# Minibinder edits against a Mor transcription activator domain-containing protein

The target is a Mor transcription activator domain-containing protein, and the sequence used may represent just one of its domains. Its binding site is a largely helical surface where exposed hydrophobic side chains lie among polar and charged ones. The binder began as a 76-residue, three-helix design.

Target sequence: MTTWDTDYLPPSLCELVDVIGLQATQSLVSEYGGVRLTVPTKMPEDHPLADLLGIDAARKLSHHYAQERLDVPNAKAAIMAVRNQNMRQEHADGDSARVLARRYRLTERRVWEILSEGMPDDRQADMFSEGEAR

Starting binder: MSDLSPEEADERARELIREQDEAMERFDRGGSPEALLEVFERINREIAEIGASPEKVGFSLLASQIARQRVERARQ

The two are predicted to dock like this:
Amino acid sequence: MTTWDTDYLPPSLCELVDVIGLQATQSLVSEYGGVRLTVPTKMPEDHPLADLLGIDAARKLSHHYAQERLDVPNAKAAIMAVRNQNMRQEHADGDSARVLARRYRLTERRVWEILSEGMPDDRQADMFSEGEAR
Amino acid sequence: MSDLSPEEADERARELIREQDEAMERFDRGGSPEALLEVFERINREIAEIGASPEKVGFSLLASQIARQRVERARQ
Repeated sequence: MTTWDTDYLPPSLCELVDVIGLQATQSLVSEYGGVRLTVPTKMPEDHPLADLLGIDAARKLSHHYAQERLDVPNAKAAIMAVRNQNMRQEHADGDSARVLARRYRLTERRVWEILSEGMPDDRQADMFSEGEAR
Repeated sequence: MSDLSPEEADERARELIREQDEAMERFDRGGSPEALLEVFERINREIAEIGASPEKVGFSLLASQIARQRVERARQ
């Protein structure tokens, strides 16, 4: 039996979703992905996190992460991993690289790089994706 | 719906992600796993069709994996 590859679902991301929900997590990860934050124990209404997430979600962060630093997961890497896994499945199901390039708005070259995941230097996740995305 | 401006598409995508949150809450209160996953699949298609940013499209796919994980845990 095959389970999902959990590398693209880091436990810290799932925890954030449990604490503040999907929408607030999307906003947090979009703005602060890959950043370590100090979350105040008392959340001021004018704090940047309260402005970003709304005061209610920001207070949930303070309550849950008090006394700890929050390492916001890199949403871009997780998003790319899930997208790439989905693309590989669709290719296995019969879609050509040309079809996938149009569907995901990538070049065919980039699609083939993703499909070829065993590249000689094992650069699976991080070298090309940021500069080419919109 | 494909006529939305980029800004309108992103606003609509935020609303759709909020709907995913609401579906998660219904599931947590005893809603069916199939109902949860059907909502997420519909929203994934809708977010892609309206021309939302790649980040929001990718996040909706990631959210579906989280939903699937929760369904699997509930079956344990």

Nothing was tested at the bench, so all structures and effects on binding are model predictions. Each mutant was made from, and compared with, the working design, meaning the best one up to that point.

## The surface around target L22

The first mutant was D21F/I66L. Binder D21 lay against target G21 and L22 and hydrogen-bonded to the backbone of L22 and Q23, while binder I66 touched target L9, C14 and V17. The variant looked like a far worse binder in the model. It had no reliable pose to inspect. Target L22 and Q23 begin a helix, where exposed backbone NH groups suit a carboxylate, and phenylalanine probably left them unsatisfied.

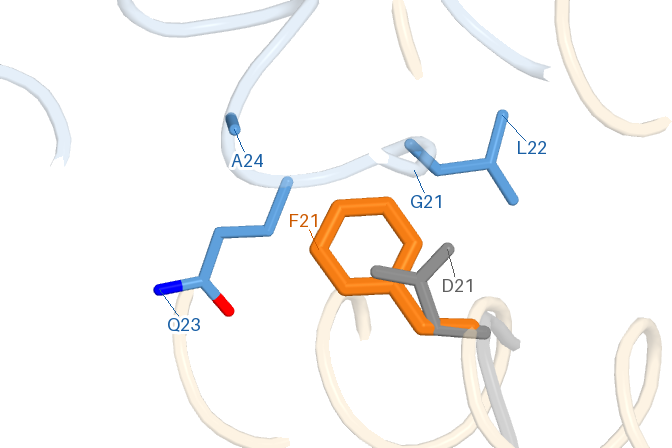
D21F laid onto the earlier pose near target G21, L22 and Q23, with the old side chain gray, the new one orange and target residues blue. Each close-up shows one of several predicted models, with close polar atoms joined by dashes; the discussion ignores those that don't recur across predictions.

Q20V/D21S/L62E changed binder D21 along with Q20, which grazed target L22, and L62, which nestled among target L9, L13, A78, I79 and V82. Introducing these edits sharply decreased predicted affinity. The binder could not be placed with confidence. Burying glutamate in such a greasy groove was probably costly, and serine may have been a poor substitute for aspartate.

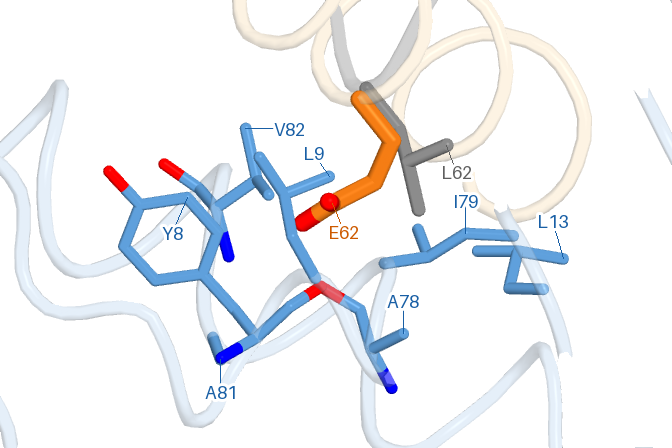
L62E laid onto the earlier pose among target L9, L13, A78, I79 and V82.

In R18Y/F40P/F59K, binder R18 had hydrogen-bonded to target Q23, F40 had touched target L22, and F59 had sat among target L22, T25, Q26 and I79. This form was computed to perform far worse than the working design. No dependable pose emerged. Lysine put a charge where a ring had been sheltered, and proline may have disrupted binder helix 2.

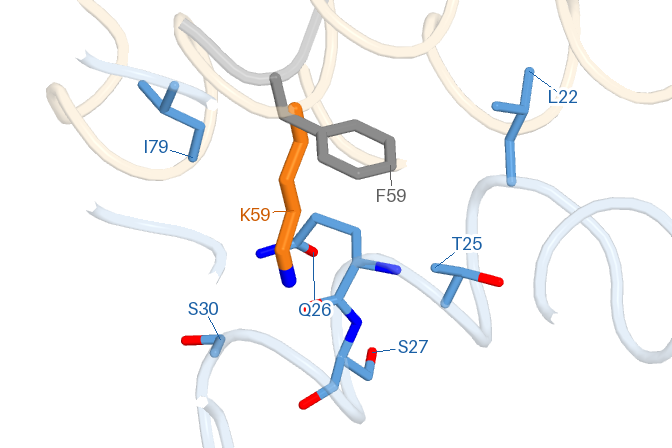
F59K laid onto the earlier pose near target L22, T25, Q26 and I79.

F59I/R68M replaced the same ring and binder R68, which only brushed target W4. The predicted effect on binding was strongly negative. I59 reached only target Q26, M68 found no steady partner, and binder F40 lost target L22. Hydrophobicity alone seemed insufficient at position 59, where a short, branched side chain could not span the pocket.

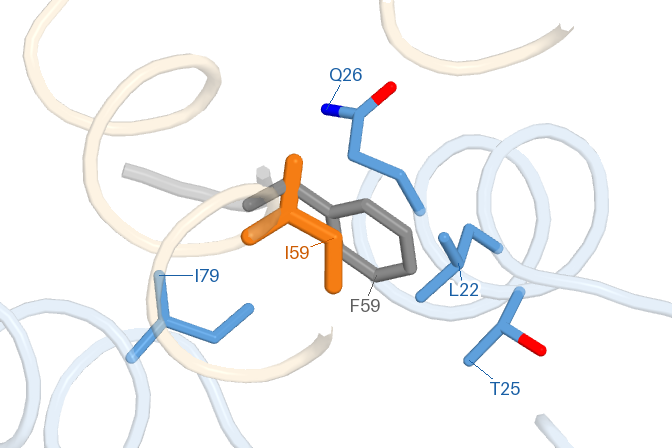
F59I with target L22, T25, Q26 and I79.

P54Q/G58L/F59L/Q65K altered binder F59 and other parts of helix 3: P54 had no steady contact, G58 skimmed target I79, and Q65 touched target L9 and V82. This mutant was predicted to bind much more loosely. Its pose was too uncertain to read. Losing the ring, or crowding target I79 with L58, could have contributed.

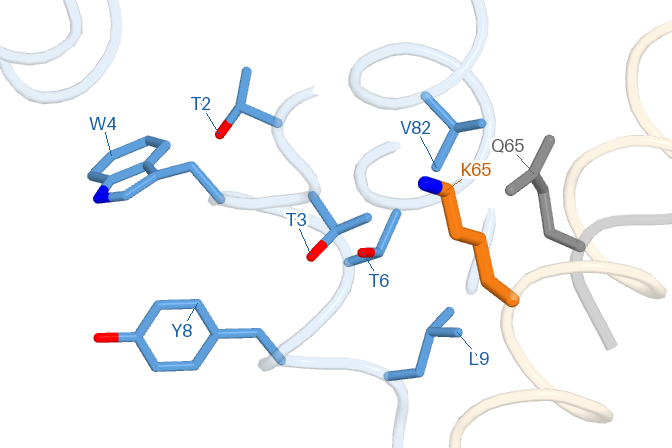
Q65K with target W4, T6, L9 and V82.

D21N/F59L changed both the binder's backbone-binding aspartate and its pocket-filling ring. Carrying these edits, the binder was expected to attach far less firmly. N21 merely rested on target Q23, and L59 made a backbone hydrogen bond to target Q26 without the former packing. Binder I17 lost target L22, while I66 gained target L13. Even conservative replacements apparently loosened the fit around target L22.

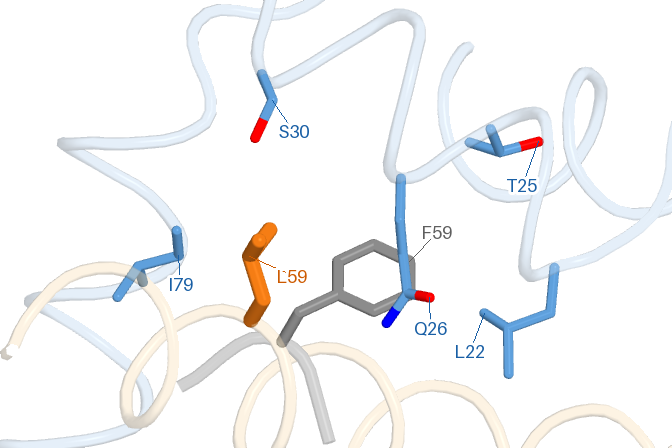
F59L with target L22, T25, Q26 and I79.

## Binder helices 1 and 3 beside target Q23 and Q26

I17F/Q20M edited binder I17, which touched target L22 and Q23, and Q20, which hardly reached L22. The variant looked like a better binder in the model and became the working design. F17 lay against target Q23 and Q26, and M20 settled on target L22. A ring can cover glutamine side chains and methionine suits an exposed leucine, so either edit may have helped.

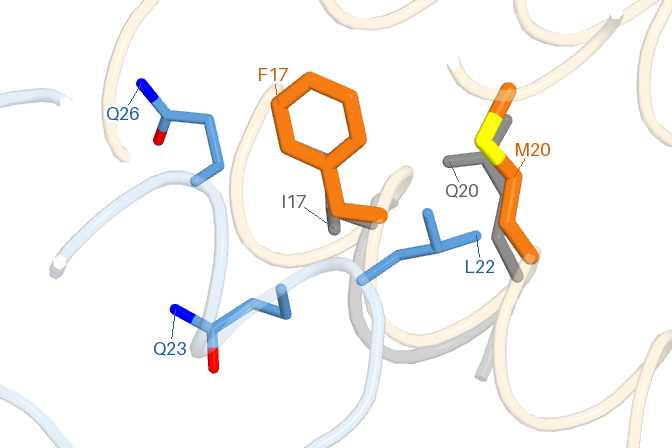
I17F and Q20M with target L22, Q23 and Q26.

F17Q/D21Y/F59H replaced the binder's new ring over target Q23 and Q26, together with D21 and F59 beside target L22. Introducing it greatly lowered predicted affinity. The pose shifted, Q17 had no steady contact, and M20 left target L22. Y21 touched target L22 and Q23 and hydrogen-bonded to Q26, while H59 formed hydrogen bonds with target Q26 and S30. These bonds apparently could not replace the original backbone bonds and packing.

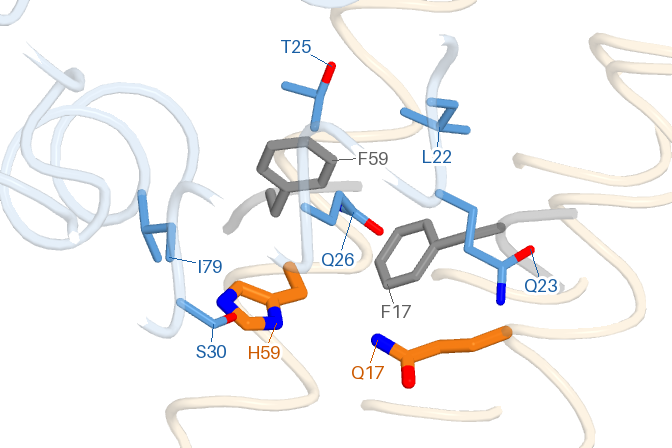
F59H and F17Q with target L22, Q23, Q26 and S30.

M1Y/R18F/D21F changed binder M1, which had no steady contact, R18, which leaned on target Q23, and D21 at the target backbone. The modelled form performed far worse than the working design. Y1 and F18 found no partner, and F21 touched target L22 and Q23 without hydrogen bonding. Binder F17 lost target Q23 and M20 lost target L22. Gains elsewhere, including a salt bridge from binder R73 to target D18, seemingly did not compensate.

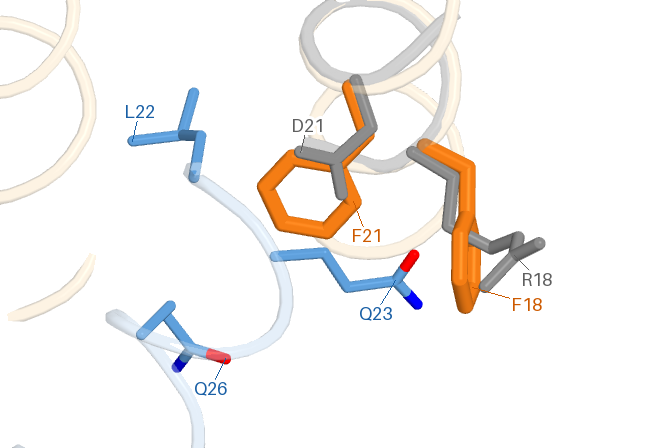
D21F and R18F near target L22, Q23 and Q26, with the old binder laid onto the new pose.

F59M/A63E/E72I involved binder F59 in its pocket, A63 against target L22, and E72, which grazed target W4. The computed effect on binding was strongly negative. The model settled on no trustworthy pose. Methionine lacks the ring's flat shape, and glutamate probably brought unwelcome bulk and charge to target L22.

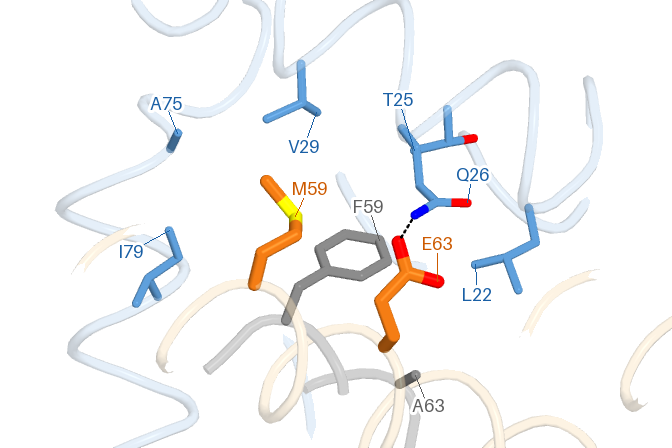
F59M and A63E with target L22, T25, Q26 and I79.

## Binder helices 2 and 3 and the target's R103 and L9 patches

In I47M/A48R/L62F, binder I47 and A48 had no steady target contact, and L62 occupied the groove between target L9 and I79. The mutant was predicted to bind more tightly and became the working design. M47 stayed off the target. R48 formed a salt bridge with target E90, hydrogen-bonded to Y104 and rested on R103 and Y104, despite sharing a positive charge with R103. F62 touched target L9, L13 and C14, and binder L61 gained target R83. The wider interface, the larger hydrophobic residue or both could explain the gain.

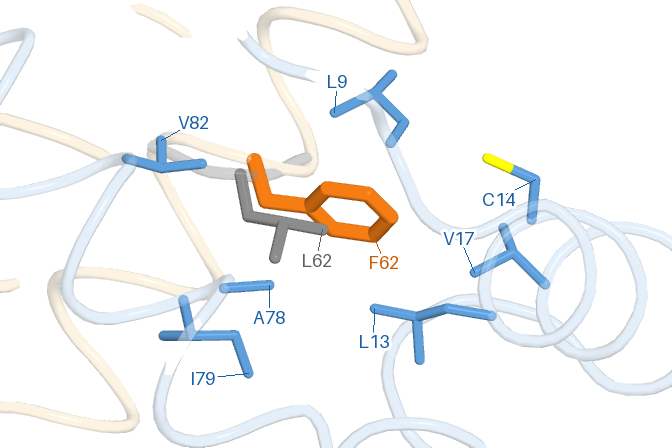
L62F with target L9, L13, C14, I79 and V82.

F40A/G51I/F59Y changed binder F40 on target L22, G51 at the fringe of target R105, and F59 in its pocket. With these edits the binder was expected to attach less firmly. A40 lost contact and I51 still only skimmed R105. Y59 kept target Q26 and I79 but not L22 or T25. Although binder F17 picked up target L22, thinner packing around that leucine was a plausible cause.

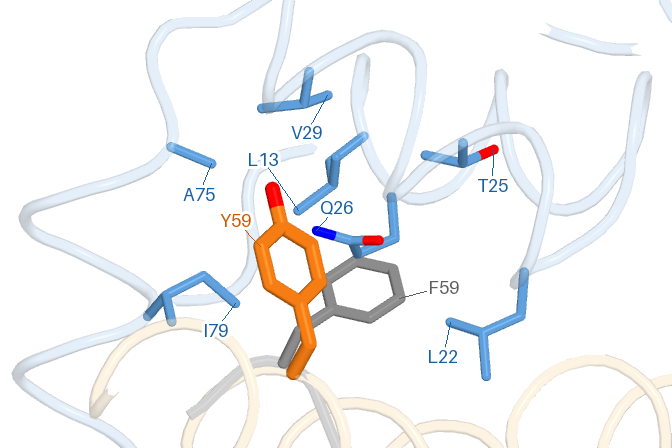
F59Y with target L22, T25, Q26 and I79.

I43V/R48F/K56H/Q65K edited binder I43, which had no steady contact, and R48, which engaged target E90, R103 and Y104. Binder K56 had rested on target Q26, and Q65 had by then been touching target L9 and hydrogen-bonding to D7. The variant looked like a better binder in the model and became the working design.

V43 remained off the target. F48 kept the packing on target R103 and Y104, H56 added a hydrogen bond to target Q26, and K65 lay on target V82. The salt bridge thus seemed dispensable, perhaps because a ring suits arginine and tyrosine neighbors without charge repulsion. No edit could be credited alone.

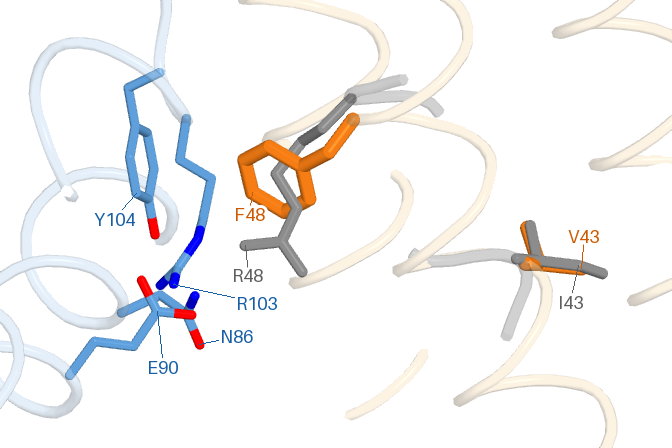
R48F and I43V with target E90, R103 and Y104.

## The contacts from target G21 to V82

M20L/D21R/F59W/K65A replaced binder M20, D21 and F59, all touching target L22, and K65 on target V82. Introducing it sharply reduced predicted affinity. L20 lost contact, R21 scarcely reached target Q23, and A65 touched target W4 and L9. W59 met target L13, L22, Q26, A75 and I79, but binder F40 lost L22 and H56 lost its bond to Q26. The larger ring may have displaced its neighbors, and arginine is ill suited to backbone NH groups.

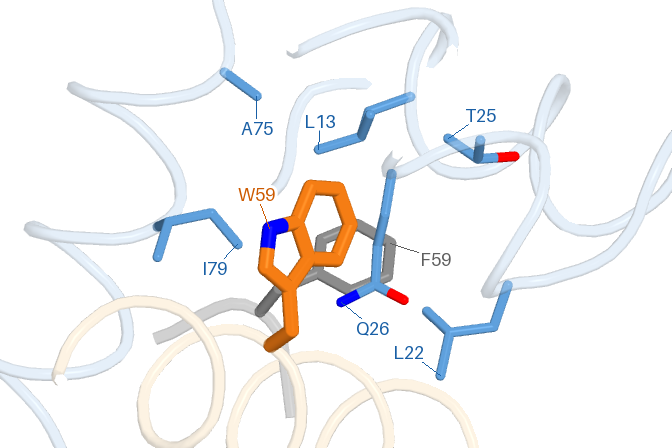
F59W with target L13, L22, Q26, A75 and I79.

D21N/P54V changed binder D21, bonded to the backbone of target L22 and Q23, and P54, which now rested on target M80. This form performed far worse in the prediction. N21 kept the bond to L22 but lost the one to Q23, while V54 touched target M80 and R83. Since position 54 lost no contact, the missing carboxylate was the likelier cause, though removing proline could have affected helix 3.

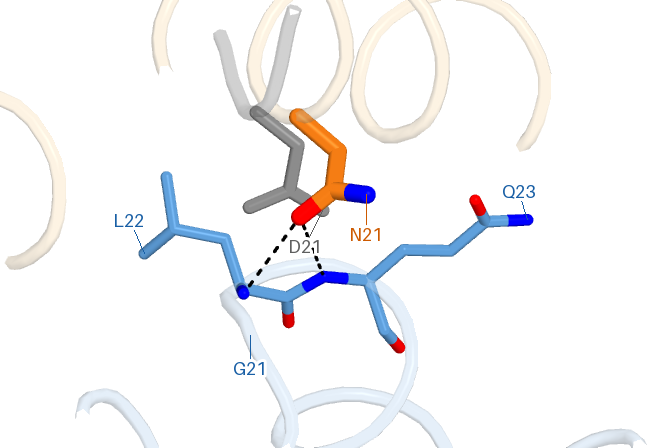
D21N with target G21, L22 and Q23.

F17Q/D21R/F59W removed the binder's ring over target Q23 and Q26, its backbone-binding aspartate and its pocket phenylalanine. The modelled effect on binding was strongly negative. Q17 just brushed target Q26, R21 rested on target Q23, and W59 touched target Q26, V29 and I79. Binder M20 and F40 both lost target L22, and although F62 reached it, the original close fit seemed gone.

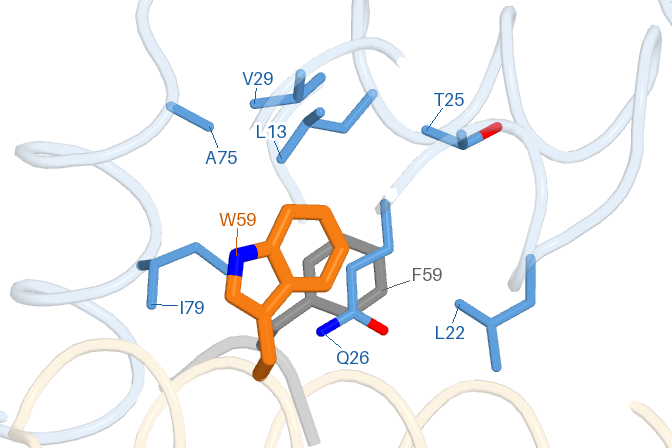
F59W with target L22, Q26, V29 and I79.

F59R/R70K changed the pocket phenylalanine and binder R70, which formed a salt bridge with target D18. The mutant was predicted to bind much more loosely. K70 kept the bridge, but R59 hardly touched target Q26 and I79, and the pose moved, with binder F17 losing Q26 and M20 losing L22. That pointed to a charged residue in the pocket as the main problem.

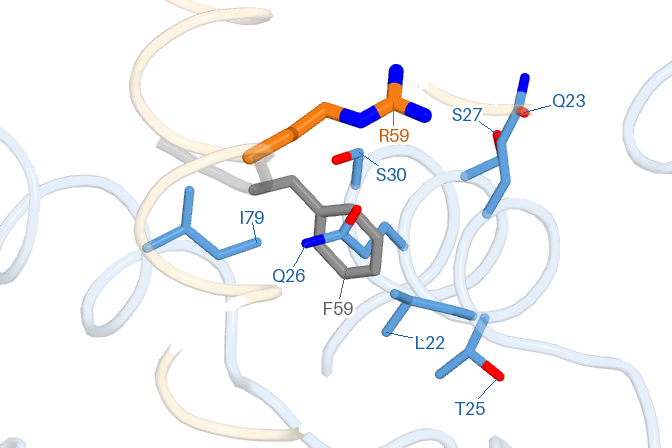
F59R with target L22, T25, Q26 and I79.

In F62N/I66L, binder F62 had covered target L9 and L13, and I66 had touched target V17. Carrying this pair, the binder was expected to attach far less firmly. N62 touched target L9 and V82, and L66 turned to target W4 and L9. Both thus left their partners L13 and V17, and a small polar amide probably filled the hydrophobic groove poorly.

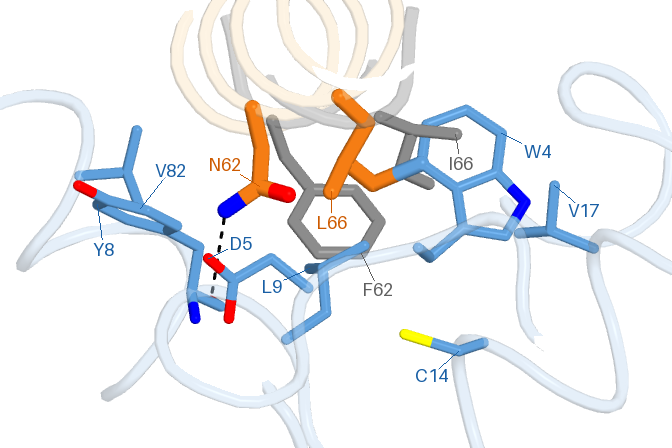
F62N and I66L with target W4, L9, V17 and V82.

D21T/E49K/K65R edited binder D21 at the target backbone, E49 at the edge of target R105, and K65 on target V82. The variant looked like a worse binder in the model. T21 bonded to the backbone of target Q23 but not L22. K49 made a backbone hydrogen bond with target R105, and R65 bonded to the backbone of target T6 while touching L9 and V82. These peripheral gains apparently did not offset the loss of aspartate.

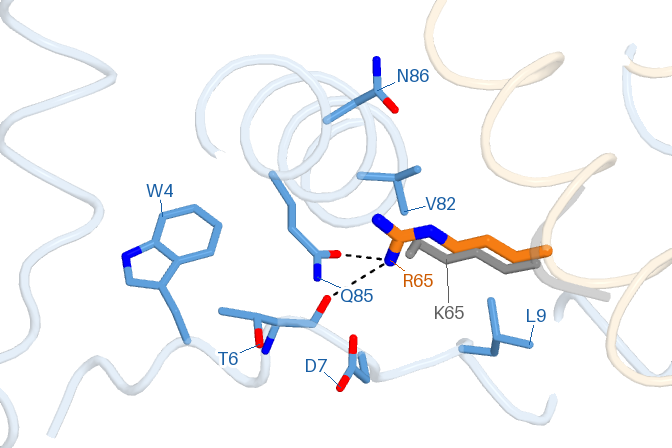
K65R with target T6, L9 and V82.

## The whole interface

The best design came from I43V/R48F/K56H/Q65K and differed from the start by I17F/Q20M/I43V/I47M/A48F/K56H/L62F/Q65K. It was predicted to bind far better than the starting binder, with a confidently modelled interface.

Final binder: MSDLSPEEADERARELFREMDEAMERFDRGGSPEALLEVFERVNREMFEIGASPEHVGFSLFASKIARQRVERARQ

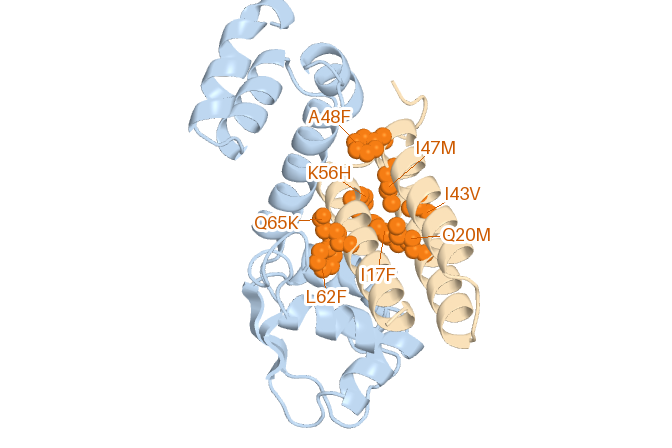
The whole final complex, with the target pale blue, the binder pale orange and side chains that differ from the start as orange spheres.

## What the target wants

The predictions favored aspartate at binder position 21, bonded to the backbone of target L22 and Q23, and phenylalanine at 59, among target L22, T25, Q26 and I79. Every mutant that replaced either fared worse, although each also carried other edits. Around them, the favored design enclosed target L22 with binder M20, F40 and A63, laid F17 over target Q23 and Q26, and hydrogen-bonded H56 to Q26.

Along helix 3, the predictions favored a large hydrophobic residue at 62 for target L9 and L13, with I66 on target V17. Binder P54, L61 and K65 covered target M80, R83 and V82 respectively, and R70 paired with target D18. On helix 2, a large side chain at 48 extended the interface to target R103 and Y104, with phenylalanine present in the best design.

The predictions argued against charged or polar residues at binder positions 59 and 62, glutamate at 63, and even close substitutes for D21 or F59. New contacts at the rim never made up for disturbing the fit around target L22.